Designing a minibinder against a Paracidovorax DUF3077 protein

How can a small protein cover greasy patches when charged and polar side chains lie right beside them? That is the problem posed by this largely helical site on the DUF3077 domain-containing protein from Paracidovorax, where alanines and valines sit among acids, amides and histidines. Every structure and binding outcome here is a computational prediction, not a measurement.

The target sequence is: MSNDQSRRAMSDAEKVEAVEALSKQLLSCALQATNAGVALDALVTAYINCASHLGLLDQVPVAAAAMSEASIHILNVQRQLGQGRMGTAIH

The starting minibinder, 94 residues long, is: SPPTASELVDKIIEVVRNSPPSPLTEAILEFLEENREDVEKIFSEAPEKSEEETFKALLNLIAKFLKKKGASLLFITFFYMNLKYQIIQILANN

Backbone model:
Amino acid sequence: MSNDQSRRAMSDAEKVEAVEALSKQLLSCALQATNAGVALDALVTAYINCASHLGLLDQVPVAAAAMSEASIHILNVQRQLGQGRMGTAIH
Amino acid sequence: SPPTASELVDKIIEVVRNSPPSPLTEAILEFLEENREDVEKIFSEAPEKSEEETFKALLNLIAKFLKKKGASLLFITFFYMNLKYQIIQILANN
Repeated sequence: MSNDQSRRAMSDAEKVEAVEALSKQLLSCALQATNAGVALDALVTAYINCASHLGLLDQVPVAAAAMSEASIHILNVQRQLGQGRMGTAIH
Repeated sequence: SPPTASELVDKIIEVVRNSPPSPLTEAILEFLEENREDVEKIFSEAPEKSEEETFKALLNLIAKFLKKKGASLLFITFFYMNLKYQIIQILANN
């Protein structure tokens, strides 16, 4: 039991855990879509709408840059490790 | 046979160094350099713990490191998810 139960603030690690848990719920919902391509577009649209509702649209370009970096790294990890063919050409 | 904790850290570094440099890849390398002993301890204890417990310990170490650097919550989240993904992929490939 955290001794900080009386406080309103979450630690950064607690916030990341909450993001991970919520993202799993959103993923489960999105994967029920009848069109697989719709899932990503719905999540992106919801993100922008949520940011607009909260008055945080100025954060969206920064988040997009971070998403680009993260996705590029994931793709490089997949290229190096997840394909079963080491050093194959980039497509 | 599964990699030792040191071998796992070395493989992570190798994969990151073979990727185009970015603020994310540079942060991962710095994290592993500065926190190598703690990361190796987490990995060495992993067979005796659940995957959830292992990655929670890693997340706590990441958050502490990145908070010192002034990283945004989103950067911490992406850092954690990327490093976690990489670890899982390395272990899946033996």

The binder's third helix lies against target Asp12, Ala13, Val16 and Glu17. Its fourth helix reaches both that region and the target stretch from Ala63 to Leu81, which the first two helices and their connecting loop also touch. All mutations are in the binder, and target residues are identified as such. Each mutant is made from, and compared with, the best design so far, called the reference.

1. How would you describe the impact of lysine 56 to aspartate on binding? Negligible, according to the prediction. Lys56, in the third helix, rests against target Glu17, and aspartate puts a negative charge beside that acid. Binder Val15 also loses contact with target Leu81, yet neither change has an evident cost.

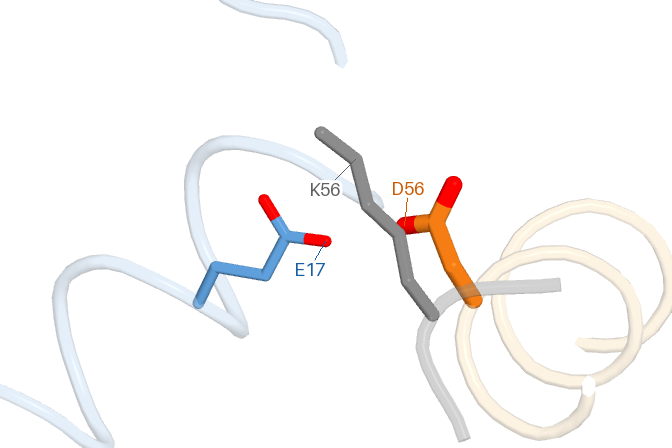
Lysine 56 to aspartate beside target Glu17, with the old side chain gray, the new one orange and the target blue. In every panel, a dashed line is a polar contact in that particular model; only those that persist from model to model count as bonds in the text.

2. What do phenylalanine 75 to histidine and glutamine 86 to arginine do to recognition of the target? Predicted recognition suffers badly. In the fourth helix, Phe75 only grazes target Glu69, while Gln86 hydrogen-bonds to target His73 and lies against target Val77. The mutant has no reliable modelled placement. A long, charged arginine may fit poorly here, but either mutation could be responsible.

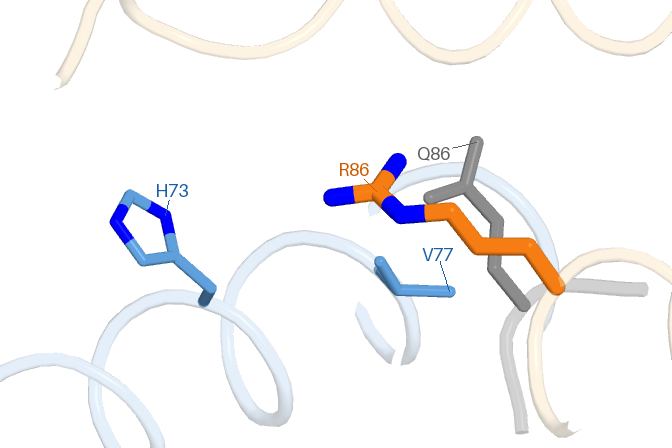
Glutamine 86 to arginine, with target His73 and Val77.

3. What do leucine 59 to phenylalanine and asparagine 93 to alanine do to the interaction? They are predicted to loosen it. Leu59, in the third helix, covers target Ala13, Val16 and Glu17. The ring trades target Glu17 for Asp12, and binder Ala63 and Ile76 lose contacts nearby, which suggests crowding. Alanine also removes the hydrogen bond from Asn93 to the backbone of target Leu81, so the blame cannot be assigned.

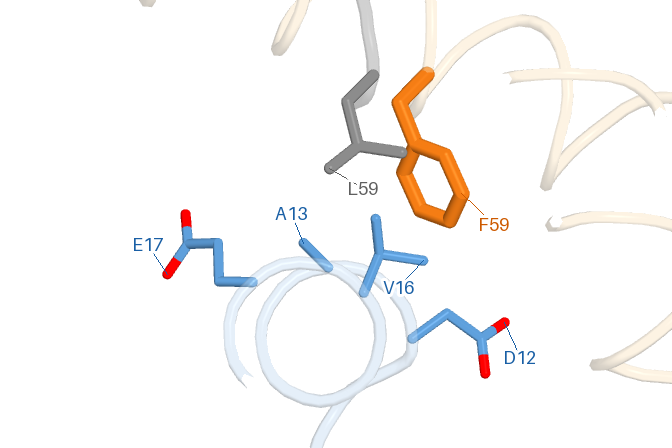
Leucine 59 to phenylalanine, with target Asp12, Ala13, Val16 and Glu17.

4. Should leucine 24 to phenylalanine and asparagine 93 to glutamine go into affinity maturation? They are optional; predicted binding seems unaffected. In the second helix, Phe24 keeps contact with target His73 and exchanges target Glu69 for Ala70. Near the end of the fourth helix, Gln93 is still an amide and preserves the hydrogen bond to the backbone of target Leu81.

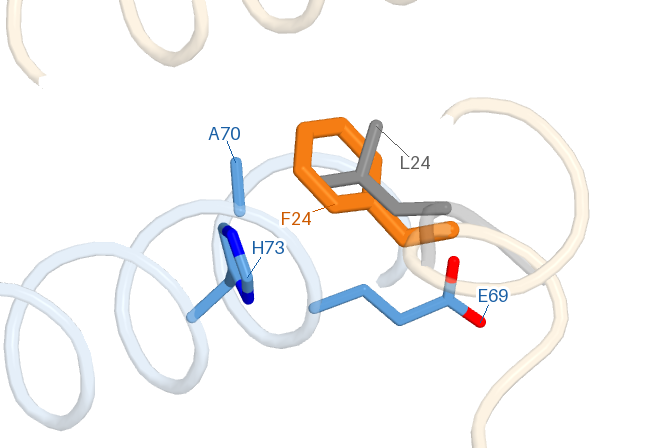
Leucine 24 to phenylalanine, with target Glu69, Ala70 and His73.

5. What is the impact of lysine 56 to methionine with leucine 73 to aspartate? Negative, the prediction suggests. Met56 still touches target Glu17. Leu73, in the fourth helix, leans on target Lys15, and aspartate forms a salt bridge with that lysine but also approaches target Asp12. Repulsion and lost nonpolar surface may outweigh the new bridge, although Met56 could contribute.

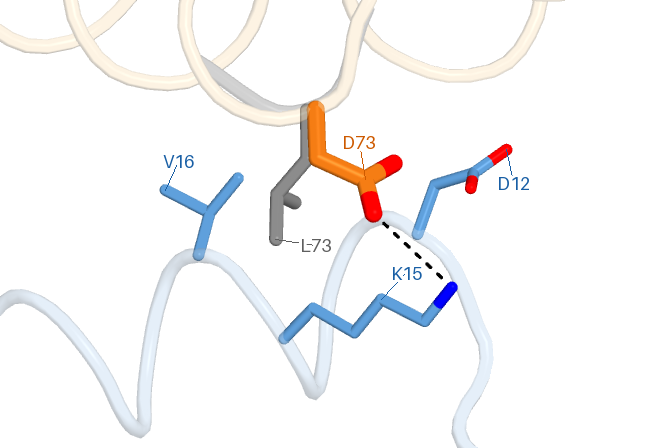
Leucine 73 to aspartate, with target Asp12, Lys15 and Val16.

6. Could you help me understand how proline 20 to histidine and asparagine 93 to threonine affect recognition? It looks essentially the same in the model. Either residue at loop position 20 merely brushes target Asn76. Thr93 gives up the hydrogen bond to target Leu81, so that bond appears dispensable, though new contacts from binder Ser19 and Tyr80 may compensate.

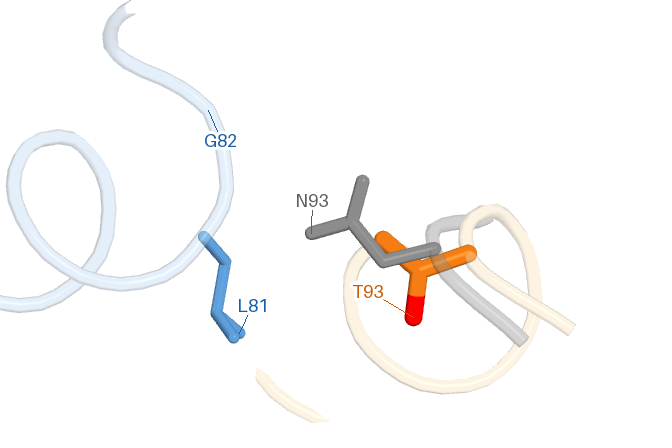
Asparagine 93 to threonine, with target Leu81 and Gly82.

7. What happens to the interaction with threonine 77 to isoleucine and asparagine 93 to glutamate? Nothing notable; the modelled interaction holds. Thr77, in the fourth helix, touches target Val16, and the greasier isoleucine reaches target Val19 as well. Meanwhile, binder Ile76 leaves target Val16, and Glu93 meets target Leu81 without the old hydrogen bond. Gains and losses may cancel.

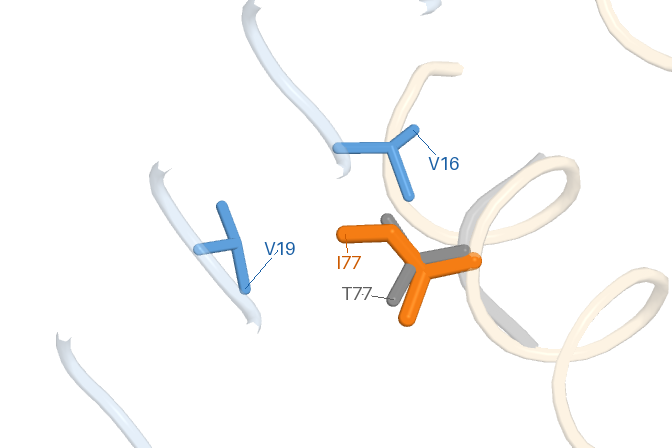
Threonine 77 to isoleucine, with target Val16 and Val19.

8. Should leucine 24 to phenylalanine and leucine 59 to tyrosine be taken forward? No; they seem to undermine predicted binding. Phe24 adds target Ala70 to its contacts, but Tyr59 loses target Ala13 and Glu17, retaining only Val16. Since Phe24 is tolerated in mutant 4, the bulky tyrosine is the likelier cause.

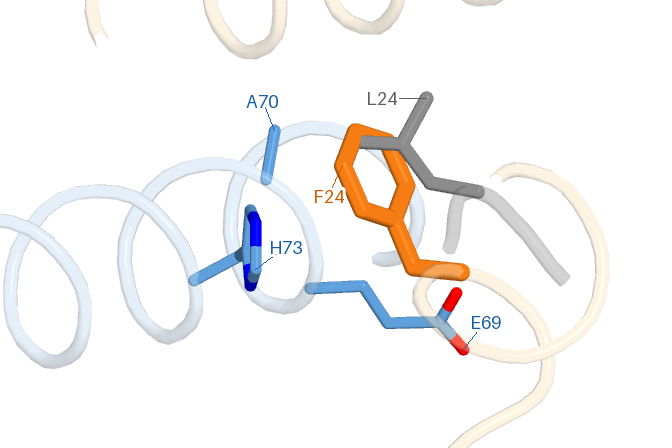
Leucine 24 to phenylalanine, with target Glu69, Ala70 and His73.

9. How would you describe the impact of asparagine 60 to aspartate with glutamine 86 to isoleucine? Negligible, as computed. Position 60, in the third helix, hardly reaches target Ala13 in either form. Ile86 loses the hydrogen bond to target His73 but sits against both that ring and target Val77, so nonpolar contact seems an adequate substitute.

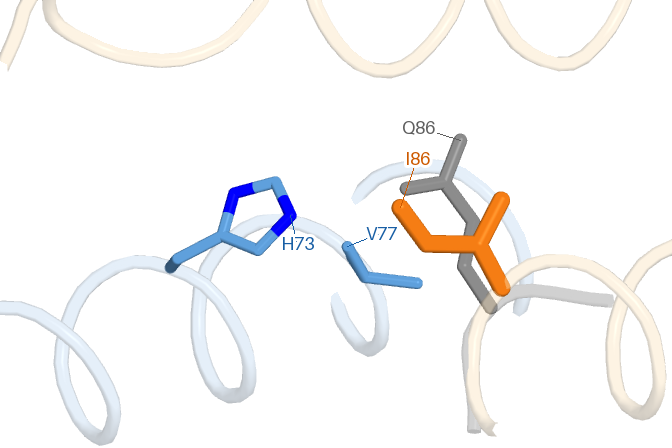
Glutamine 86 to isoleucine, with target His73 and Val77.

10. How does lysine 11 to arginine affect recognition? Predicted recognition is essentially unchanged. Lys11, in the first helix, only skims target Leu81, and arginine keeps the positive charge without making any lasting contact. This position appears peripheral.

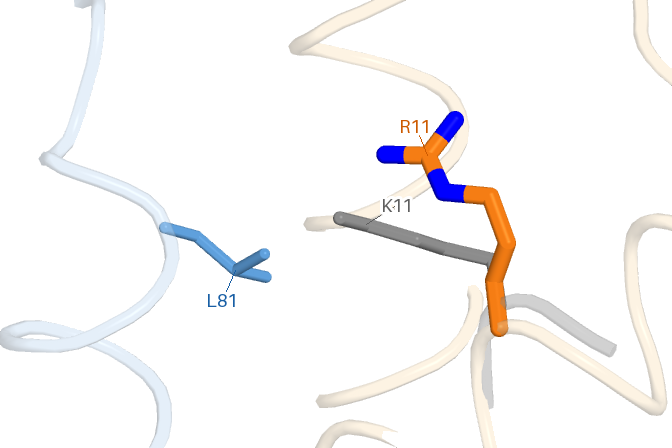
Lysine 11 to arginine, with target Leu81.

11. What does leucine 59 to tryptophan do to the interaction? It loosens the predicted interaction. Trp59 keeps target Val16 but loses target Ala13 and Glu17. Binder Ala63 also parts from target Ala13, and binder Ile76 from target Asp12 and Val16. This single mutation isolates position 59 and suggests that a large ring holds its neighbours off the surface.

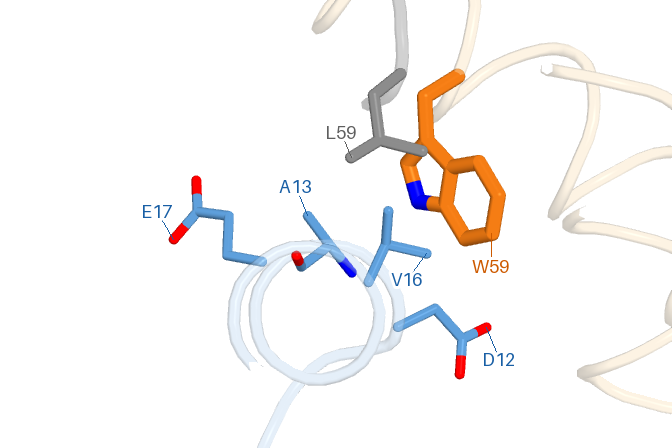
Leucine 59 to tryptophan, with target Asp12, Ala13, Val16 and Glu17.

12. Should leucine 74 to threonine go into affinity maturation? Yes; it seems to boost predicted binding. This fourth-helix position touches target Ala63 before and after, now with a smaller, more polar side chain, while binder Val15 slips away from target Leu81. The contacts do not explain the gain. The Thr74 mutant replaces the starting design as the reference.

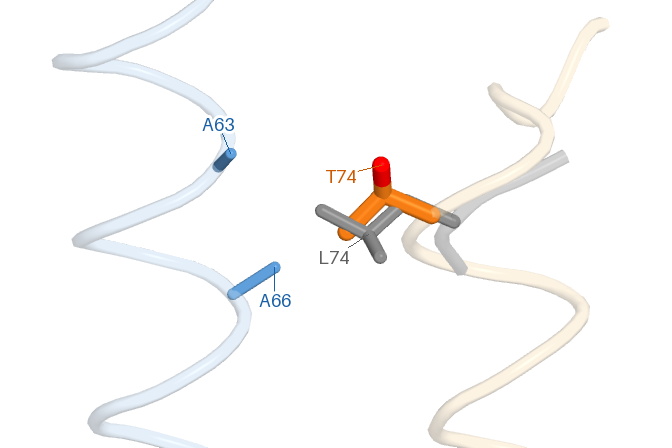
Leucine 74 to threonine, with target Ala63 and Ala66.

13. What impact do asparagine 82 to glutamate and glutamine 86 to lysine have on binding? A strongly negative one, by prediction. In the reference, fourth-helix Asn82 nestles against target Ala70, His73 and Ile74, and Gln86 hydrogen-bonds to target His73. The mutant yields no trustworthy complex. Burying charges on this largely uncharged patch may be costly, consistent with mutant 2, but neither mutation is tested alone.

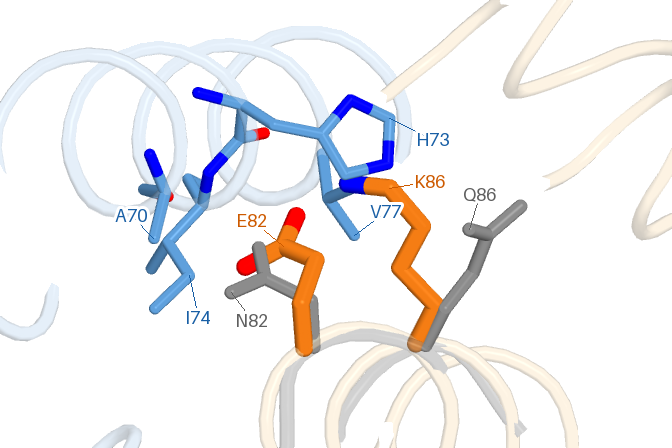
Asparagine 82 to glutamate and glutamine 86 to lysine, overlaid on the reference's pose, with target Ala70, His73, Ile74 and Val77.

14. How well does the binder recognise the target after valine 16 to phenylalanine and lysine 84 to glutamine? Modelled recognition suffers severely. Binder Val16, in the first helix, scarcely meets target His73, whereas Lys84, in the fourth, forms a salt bridge with target Glu20. The mutant cannot be placed with confidence. Losing the charge pair could be to blame, as could a ring that disturbs the binder's own packing.

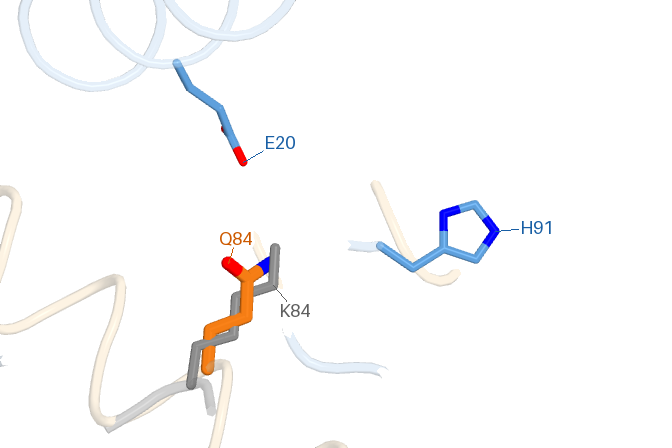
Lysine 84 to glutamine, with target Glu20 and His91.

15. What do lysine 11 to isoleucine and leucine 59 to methionine do to the interaction? They are expected to loosen it. Ile11 makes no persistent contact. Met59 keeps target Val16 and Glu17 but misses target Ala13, and a new salt bridge from binder Lys56 to target Glu17 does not rescue the mutant. Together with the aromatic replacements, this suggests that leucine's branched shape matters as well as its size.

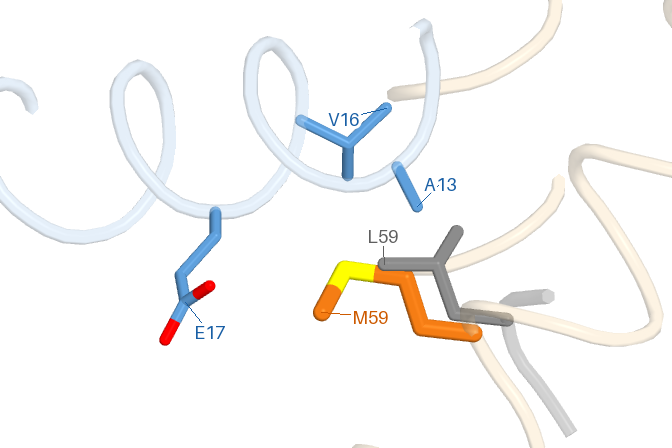
Leucine 59 to methionine, with target Ala13, Val16 and Glu17.

16. Should threonine 25 to serine and tyrosine 80 to asparagine be taken forward? Yes; together they seem to strengthen predicted binding. In the second helix, Ser25 gives up threonine's contact with target His73. In the fourth, Tyr80 rests on target Val16, whereas Asn80 hydrogen-bonds to target Glu20. An amide donor suits that acid and may explain the gain, though the serine, or a salt bridge gained between binder Lys56 and target Glu17, could contribute. Both mutations join Thr74 in the reference.

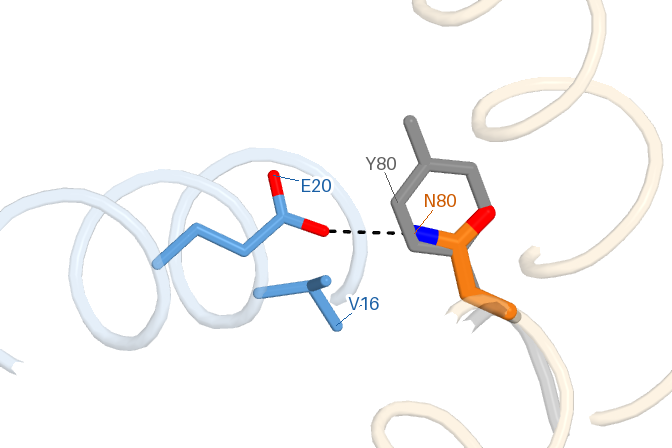
Tyrosine 80 to asparagine, with target Val16 and Glu20.

17. How would you describe the impact of serine 19 to leucine with glutamine 86 to isoleucine? Positive, according to the prediction. In the loop, Leu19 loses serine's hydrogen bond to target Gln80, keeps target Asn76 and reaches target His73. Ile86 retains target Val77, while binder Ser22 takes over hydrogen bonding to target His73. Since Ile86 brings no evident gain in mutant 9, leucine's nonpolar contact may be what helps, but the backgrounds differ and the two may cooperate. Both are kept.

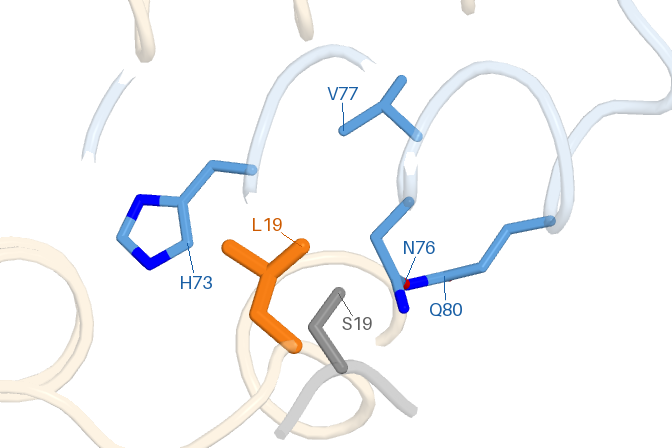
Serine 19 to leucine, with target His73, Asn76, Val77 and Gln80.

Mutant 17 is the best design overall, and its predicted binding is far better than that of the starting design. It carries serine 19 to leucine, threonine 25 to serine, leucine 74 to threonine, tyrosine 80 to asparagine and glutamine 86 to isoleucine.

Its sequence is: SPPTASELVDKIIEVVRNLPPSPLSEAILEFLEENREDVEKIFSEAPEKSEEETFKALLNLIAKFLKKKGASLTFITFFNMNLKYIIIQILANN

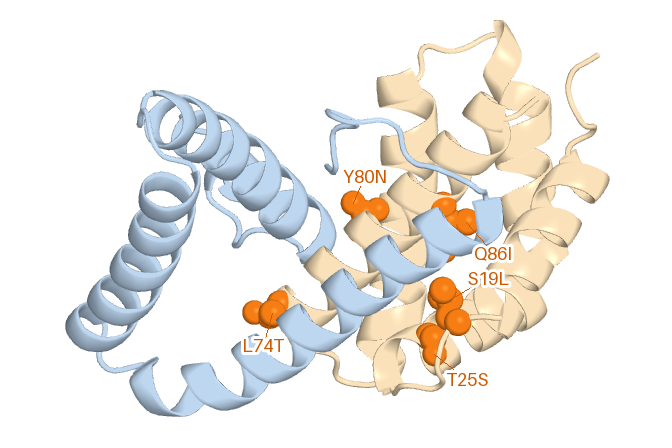
The final complex, with the target pale blue, the binder pale orange and the side chains that differ from the start as orange spheres.

What does this target want from a binder? Around target Ala13 and Val16, the predictions favor compact nonpolar side chains: binder Leu59 most clearly, supported by Ala63, Leu73 and Ile76. At target Glu20 they favor polar partners, supplied by binder Lys84 and Asn80, and beside target Ala63 they prefer threonine to leucine at binder position 74.

Along the target stretch from Ala66 to Gln78, the favored design uses uncharged side chains: nonpolar Leu19, Leu24 and Ile86, hydrogen-bonding Ser22 and Asn82, and aromatic Phe78 and Tyr85, whose importance is inferred from contacts alone. Binder positions 11, 56 and 93 appear more forgiving. The predictions argue against aromatic rings, and probably methionine, at binder position 59. On the less certain evidence of paired mutations, they also discourage an acid at 73, charges at 82 and 86, and removal of the positive charge at 84.